Mutating a nanobody against a DUF982 protein

The target is a DUF982 domain-containing protein from Rhizobiaceae: MASVITILFSSRWRRSVNVGTDDLLSLQIRGPADAIRHMRENFRCKSGPTYWHAFELCHAAVRGELQTEFARAPFVAACAEDDAVARGG

The starting nanobody, numbered sequentially along its chain, is: QVQLQESGGGLVQAGGSLRLSCAASGTLSGPYSMGWYRQAPGKEREFVATITYTRFPFYADSVKGRFTISRDNAKNTVYLQMNSLKPEDTAVYYCAVHPYDSPTERYWGQGTQVTVSS

Folding the sequences together gives this model.
């Protein structure tokens, strides 16, 4: 039996996270819902504890189980780790 | 199709403890979080605790330090250890499952009554 839950898709961090190394191509991630989409679509490595922590905390924030701001730092850490993978480590 | 079977509710005196369990069965594709909500008579259903697939917990402020959520992924079962119970914890407690692949979906159990007498 499924039900609709409150989803905070429009929730935003006080400061966006810019992803990418090229100023002309950088992508602005404004909140946990954007972060989930970015992690699903654009991450090169979707495994490991840093990735899962960010992914799950962003989901918790969207559901209102975690304050929106608290998912930002985990996401930043996951981006940094994924950037290191892209640079060959 | 997810079915949730709750157990462990009952009557307990203030200061006492109870442990709720909820086993999920049926078709669950992908990872999911599990949790507990509660509803007292005449009030809206409120968040109590959830735990992520990788076992990171979240708690409502009213239960932090008194309740502990845990899960056994091999058994698809979530547990809520409730200590230092207060009369205001009296409610029907509902188990919930939240699939990550379907963020608007939430599956509910039938509820189990917890009654805390003074």
């Amino acid at each position: 039996m499924a039900s609709v839950i409150t989803i905070l898709f429009s929730s935003r961090w006080r400061r966006s996270v810019n992803v990418g190394t090229d100023d002309l191509l950088s992508l602005q991630i404004r909140g946990p819902a954007d972060a989930i989409r970015h992690m699903r679509e654009n991450f090169r490595c979707k495994s490991g504890p840093t990735y899962w922590h960010a992914f799950e905390l962003c989901h918790a924030a969207v559901r209102g189980e975690l304050q929106t701001e608290f998912a930002r730092a985990p996401f930043v850490a996951a981006c940094a780790e994924d950037d290191a993978v892209a640079r060959g480590g | 199709q997810v079915q949730l079977q709750e157990s462990g509710g009952g009557l307990v005196q203030a200061g006492g403890s109870l442990r709720l369990s909820c086993a999920a069965s049926g078709t669950l594709s992908g990872p999911y979080s599990m949790g507990w909500y509660r509803q007292a008579p005449g009030k809206e259903r409120e968040f109590v605790a959830t735990i992520t697939y990788t076992r990171f917990p979240f708690y409502a402020d009213s239960v932090k330090g008194r309740f502990t959520i845990s899960r056994d992924n091999a058994k698809n079962t979530v547990y809520l250890q409730m200590n230092s119970l207060k009369p205001e914890d009296t409610a029907v407690y509902y188990c919930a499952v939240h699939p990550y692949d379907s963020p608007t979906e939430r599956y509910w159990g039938q509820g189990t009554q917890v009654t805390v007498s003074s």

All structures and binding effects here are model predictions, and experiments might show something different.

The first candidate, T52Y in CDR2, is predicted to bind worse than the starting design. The binder's Thr52 hydrogen-bonds to the target's Glu56 and packs against it, whereas the tyrosine variant has no reliable modelled pose. Tyrosine also has a hydroxyl, but carries it at the end of a large ring that probably cannot fit where threonine sits.

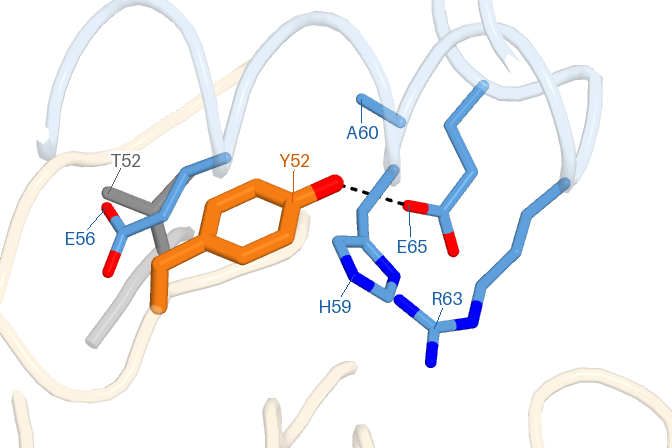
T52Y near the target's Glu56, His59 and Arg63, with the old side chain in gray, the new one in orange and target residues in blue. Each close-up shows one of several predicted models, with close polar atoms joined by dashes; a bond that most other predictions lack is treated as absent in the text.

P103I, in CDR3, is predicted to improve binding greatly. The binder's proline only grazes the target's Ile7, while isoleucine packs against the target's Phe9 and Ile36. A branched hydrocarbon side chain plausibly buries nonpolar surface that the compact proline ring cannot reach, and removing proline may also free the loop to adjust. This becomes the working design.

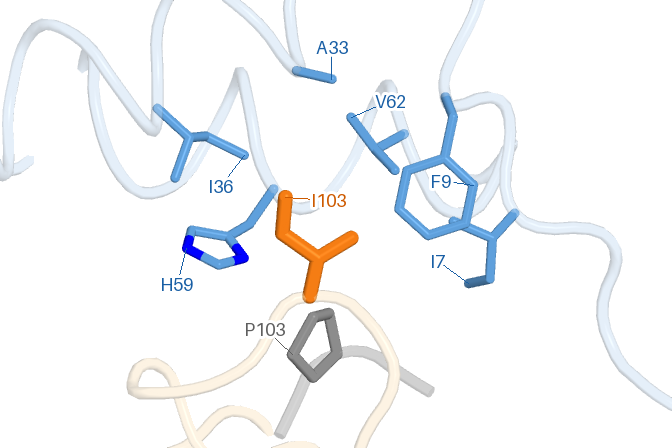
P103I with the target's Ile7, Phe9 and Ile36.

R106K, also in CDR3, is predicted to impair binding. Arginine packs on the target's Ile5, but lysine only brushes Val4 and Ile5, and the binder's Thr54 loses its contact with the target's Trp52. Both side chains are positive, so the difference likely lies in arginine's reach and its broad, flat guanidinium group. Arg106 stays.

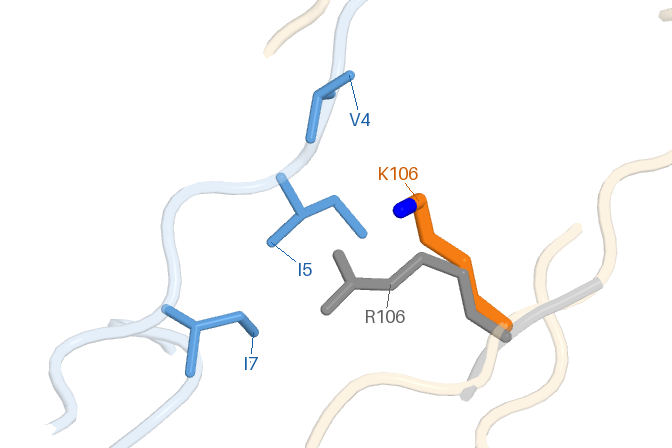
R106K beside the target's Val4, Ile5 and Ile7.

With P31D in CDR1, the nanobody is predicted to bind worse. Both residues pack on the target's Trp52, so the contacts alone do not explain the result. One possibility is that a carboxylate is a poorer partner for the indole ring than nonpolar proline, which also stiffens the loop. Pro31 is retained.

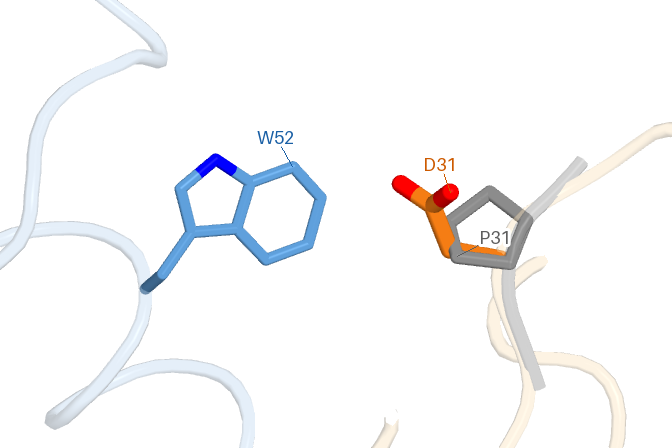
P31D next to the target's Trp52.

The next candidate, T52K, is predicted to bind far worse. The binder's Thr52 contacts the target's Glu56, and a lysine might seem a natural salt-bridge partner for that acid. Yet the model cannot place this variant with confidence. As with tyrosine, the side chain may be too long for the space, and it is discarded.

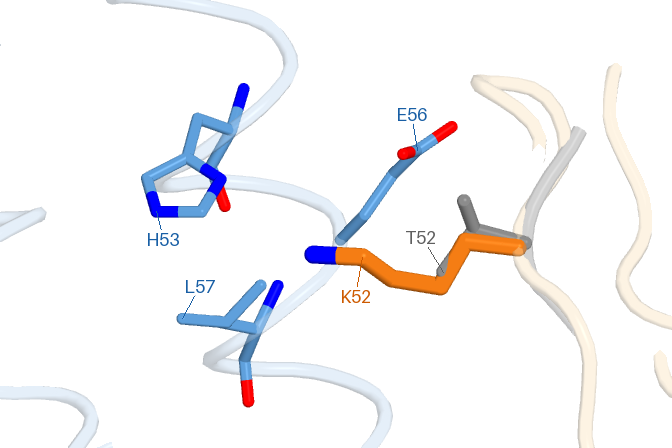
T52K laid onto the earlier design's pose, with the target's His53, Glu56 and Leu57.

Together, T50V and F58V in CDR2 and Y100V and I103Q in CDR3 are predicted to leave binding about the same. Val50 gives up threonine's hydrogen bond to the target's Glu65. Val58 keeps the target's Leu66 but loses Leu57 and Ala60. Val100 still packs on the target's Trp52, Phe55 and Glu56, but loses His59 and the hydrogen bonds to Arg40 and Glu56. Gln103 finds no lasting partner.

Elsewhere, the binder's Ser33 shifts its hydrogen bond from the target's Arg63 to Glu56, Thr52 loses its bond to Glu56, and Tyr37 gains packing on Glu65. The contacts do not explain why so many losses cost so little, and no individual mutation can be judged. The working design is unchanged.

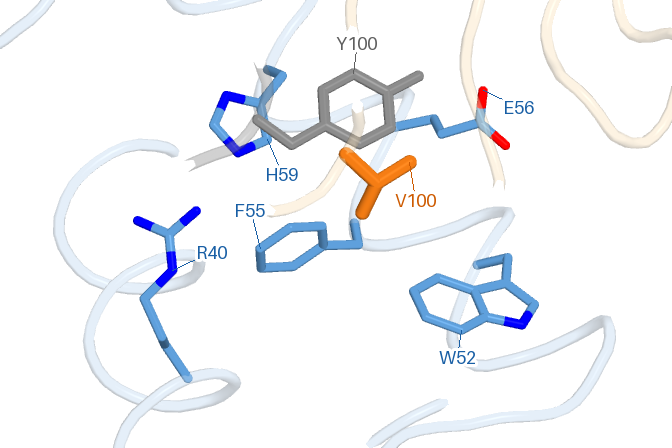
Y100V among the target's Arg40, Trp52, Phe55, Glu56 and His59.

T52N is predicted to impair binding severely. Asparagine is polar and only modestly larger than threonine, yet no dependable pose emerges to replace the one in which Thr52 meets the target's Glu56. The ability to donate a hydrogen bond is apparently not enough, which suggests that shape matters here. The mutation is dropped.

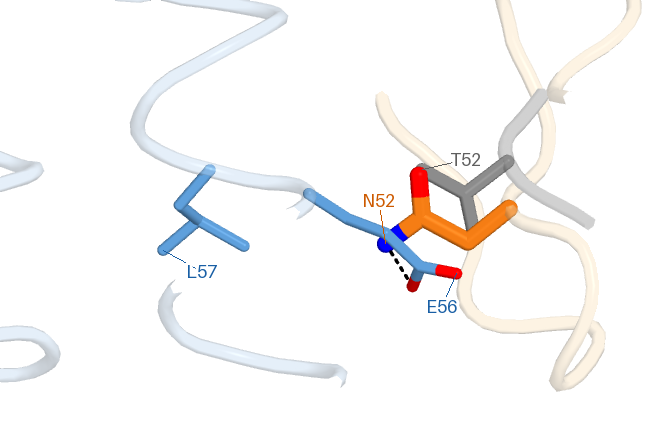
T52N with the target's Glu56 and Leu57.

T52P is predicted to bind much worse as well, again without a trustworthy pose. Proline is compact, but it has no hydroxyl to offer the target's Glu56 and it constrains the backbone. Bulk alone therefore seems unable to account for this position, which may need threonine's combination of size, polarity and backbone geometry. Thr52 remains.

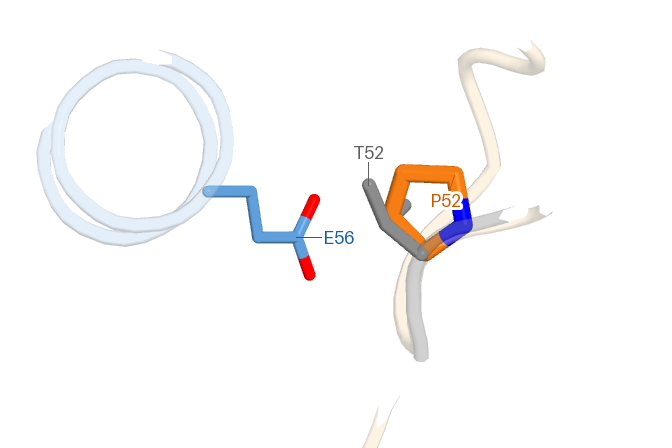
T52P beside the target's Glu56.

A candidate combining Y53F and F58Y in CDR2 with H98F and D101Y in CDR3 is predicted to bind far worse. In the working design, the backbones of Tyr53 and Asp101 hydrogen-bond to the target's Glu56 and Arg40, respectively. Phe58 packs on the target's Leu57, Ala60 and Leu66, and His98 on its Arg63. The variant's placement is too uncertain to read new contacts from. Added aromatic bulk may crowd the interface, but no one mutation can be blamed, and the set is discarded.

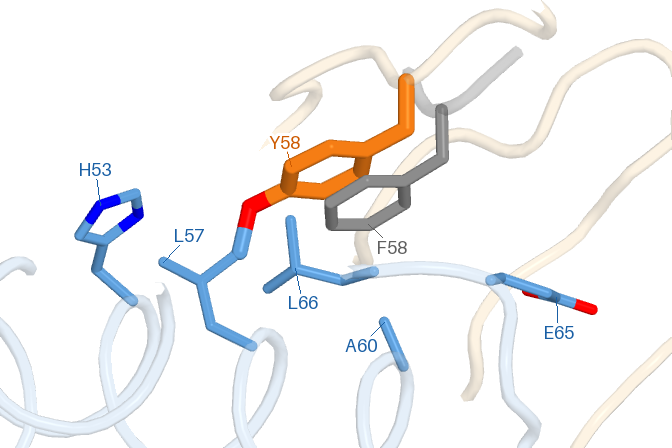
F58Y with the target's Leu57, Ala60, Glu65 and Leu66.

F58I is predicted to improve binding. Isoleucine keeps phenylalanine's packing on the target's Leu66 but no longer reaches Leu57 or Ala60. Nearby, the binder's Tyr37 gains packing on the target's Glu65, while Thr50 loses its hydrogen bond to that residue. These contacts do not readily explain the gain, although a smaller aliphatic side chain may let the surfaces settle together more comfortably. Ile58 joins Ile103 in the working design.

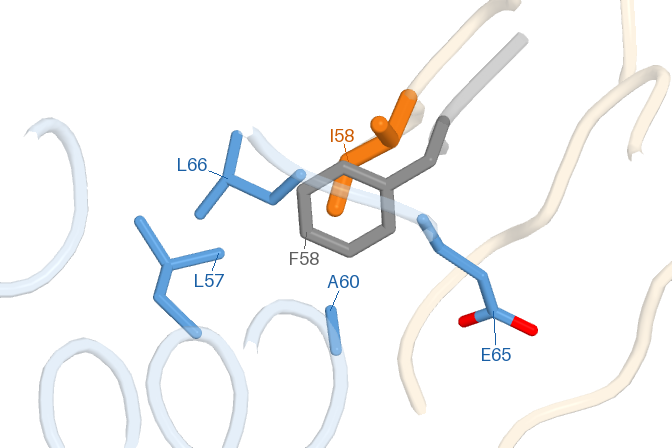
F58I with the target's Leu57, Ala60, Glu65 and Leu66.

With Y53F in CDR2 and H98D, T104G and E105L in CDR3, the nanobody is predicted to bind better. Phe53 keeps the backbone hydrogen bond to the target's Glu56, which needs no tyrosine hydroxyl. Asp98 packs on the target's Arg63, as histidine did, and adds a salt bridge to it, though it also lies near the like charge of Glu65. Gly104 trades threonine's packing on the target's Phe9 for a backbone-to-backbone hydrogen bond with Ile5. Leu105 lightly touches the target's Ala2 and Ser3, where glutamate had no steady contact.

The neighbors move too. The binder's Arg106 gains a backbone-to-backbone bond with the target's Ser3, Ile103 leaves the target's Phe9 and packs on Ile7 and His59, and Tyr37 loses its packing on Ile5 and Glu65. CDR3 appears to pair with the target's N-terminal strand, perhaps helped by glycine's flexibility. Either this pairing or the salt bridge could contribute, but the credit belongs to the group. All four mutations are carried forward.

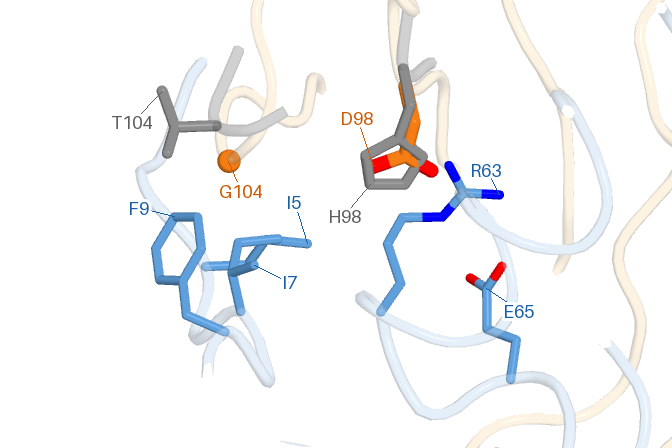
H98D and T104G with the target's Ile5, Ile7, Phe9, Arg63 and Glu65.

Y100H, in CDR3, is predicted to impair binding. Tyrosine packs on the target's Trp52, Phe55, Glu56 and His59 and hydrogen-bonds to Glu56. Histidine keeps only the His59 packing and the backbone bond to the target's Arg40. The binder's Thr52 also loses its bond to Glu56, and Ser33 switches to that acid from the target's Arg63. The smaller, more polar ring probably covers this partly aromatic patch less well. Since valine was tolerated in an earlier combination, nonpolar packing may matter more than having a ring. Tyr100 stays.

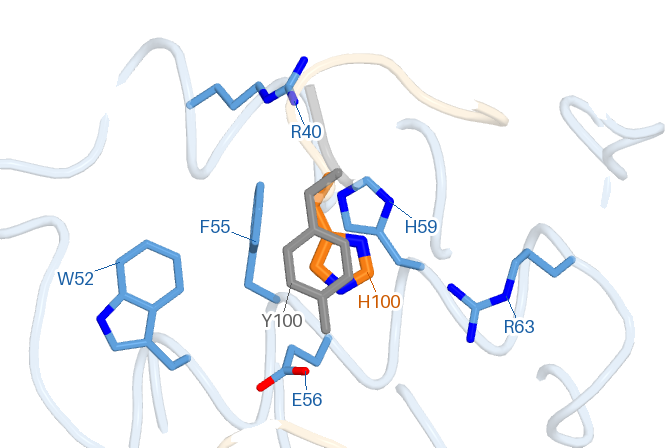
Y100H among the target's Arg40, Trp52, Phe55, Glu56 and His59.

T52S in CDR2, together with Y100E, D101Q and Y107V in CDR3, is predicted to impair binding greatly. Ser52 packs on the target's Glu56 without threonine's hydrogen bond. Glu100 retains packing on the target's Phe55 and makes a backbone bond to His59, but loses tyrosine's contacts with Arg40, Trp52 and Glu56. Gln101 lacks even aspartate's light touch on the target's Arg40, and Val107 only skims the target's Met1 and Ala2, where tyrosine packed on Ala2. An acid in a patch that already holds Glu56 is a plausible liability, though it is not tested alone. None of these mutations is kept.

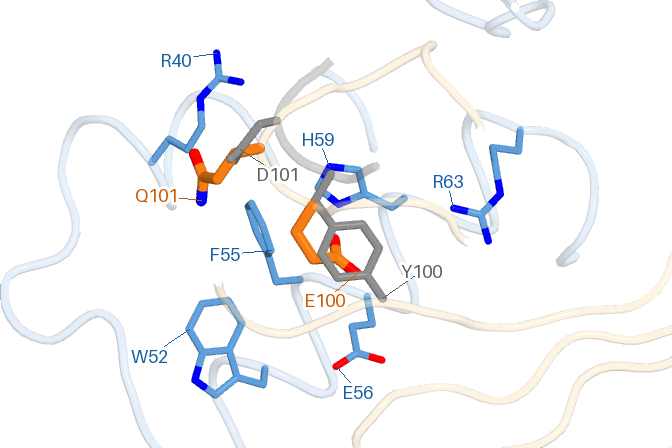
Y100E and D101Q with the target's Arg40, Trp52, Phe55, Glu56 and His59.

On its own, D101Q is predicted to make no real difference to binding. Aspartate and glutamine both make only glancing contact with the target's Arg40, so the charge here seems to contribute little. This suggests that the previous candidate's decline involves its other mutations. The working design keeps Asp101.

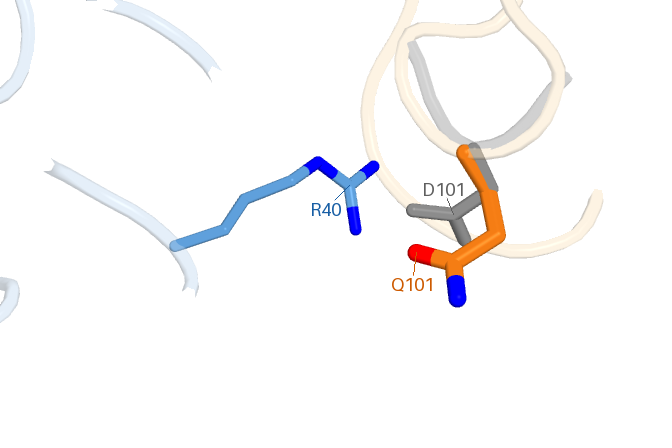
D101Q near the target's Arg40.

The combination of S33A in CDR1, F56T and I58F in CDR2, and L105E in CDR3 is predicted to bind worse. Ala33 cannot make serine's hydrogen bond to the target's Arg63. Thr56 just reaches the target's Leu57, whereas phenylalanine packed on both His53 and Leu57. Phe58 regains the target's Leu57 and Ala60, and Glu105 only brushes its Ser3. The lost hydrogen bond and aromatic packing are plausible costs, but so is the return to Phe58, which earlier fared worse than isoleucine. The set is not adopted.

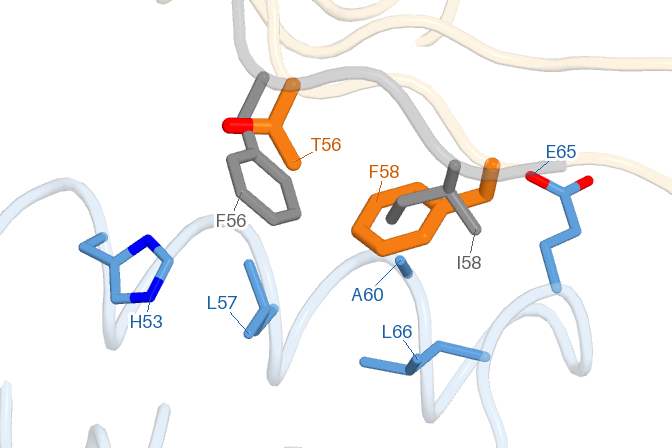
I58F and F56T with the target's His53, Leu57, Ala60 and Leu66.

T50I, in CDR2, is predicted to leave binding essentially unchanged. Both side chains pack on the target's Glu65, and the binder's Ile103 picks up contact with the target's Ile36. Thr50 no longer hydrogen-bonds to Glu65 in the working design, which may be why its hydroxyl is dispensable. Threonine is retained.

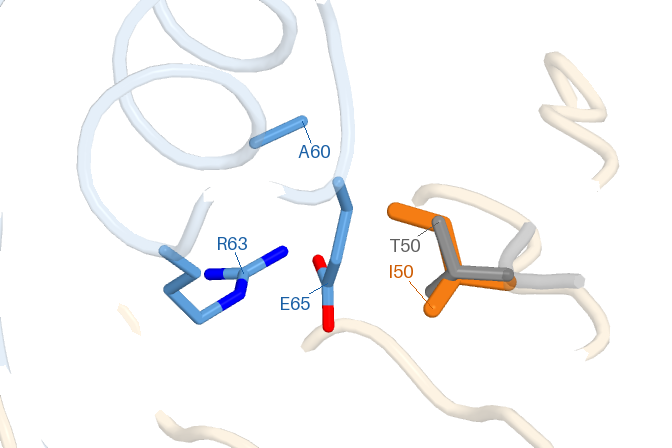
T50I with the target's Ala60, Arg63 and Glu65.

The best design overall carries Y53F, F58I, H98D, P103I, T104G and E105L. It has a confidently modelled interface and is predicted to bind far better than the starting nanobody.

Its sequence is: QVQLQESGGGLVQAGGSLRLSCAASGTLSGPYSMGWYRQAPGKEREFVATITFTRFPIYADSVKGRFTISRDNAKNTVYLQMNSLKPEDTAVYYCAVDPYDSIGLRYWGQGTQVTVSS

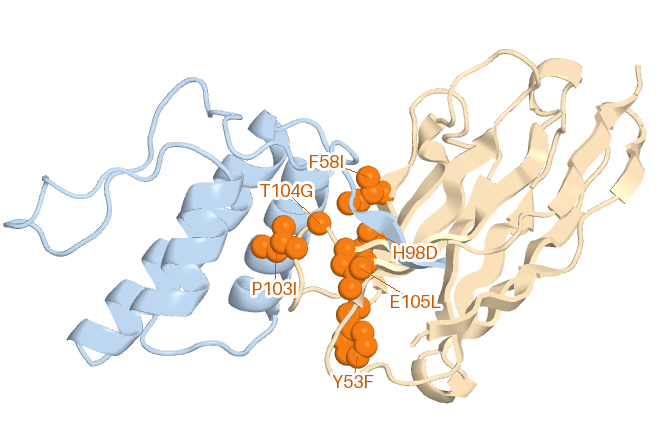
The final complex, with the target in pale blue, the binder in pale orange and the side chains that differ from the start as orange spheres.

The predictions favor a binder that grips the target's helix from Trp52 to Arg63 while pairing with its N-terminal strand. The target's Glu56 is the polar hub, receiving hydrogen bonds from the binder's Thr52, Thr54, Tyr100 and the backbone of Phe53. Around it, the binder's Pro31 and Tyr100 cover the target's Trp52, and Phe56 covers His53 and Leu57. The target's Arg63 is met by the binder's Ser33 and Asp98, and its Glu65 by Tyr37 and a salt bridge from Arg106.

The clearest single gains in predicted binding come from isoleucine at binder position 103, facing the target's nonpolar patch around Ile7, and at position 58, against Leu66. Along the target's strand, the favored design pairs the backbones of its Gly104, Arg106 and Trp108 with Ile5, Ser3 and Met1, respectively. Binder positions 50 and 101 tolerate the single substitutions tried.

The predictions argue most strongly against replacing the binder's Thr52, whether with tyrosine, lysine, asparagine or proline. They also disfavor aspartate at position 31, lysine at 106, and histidine or possibly an acid at 100.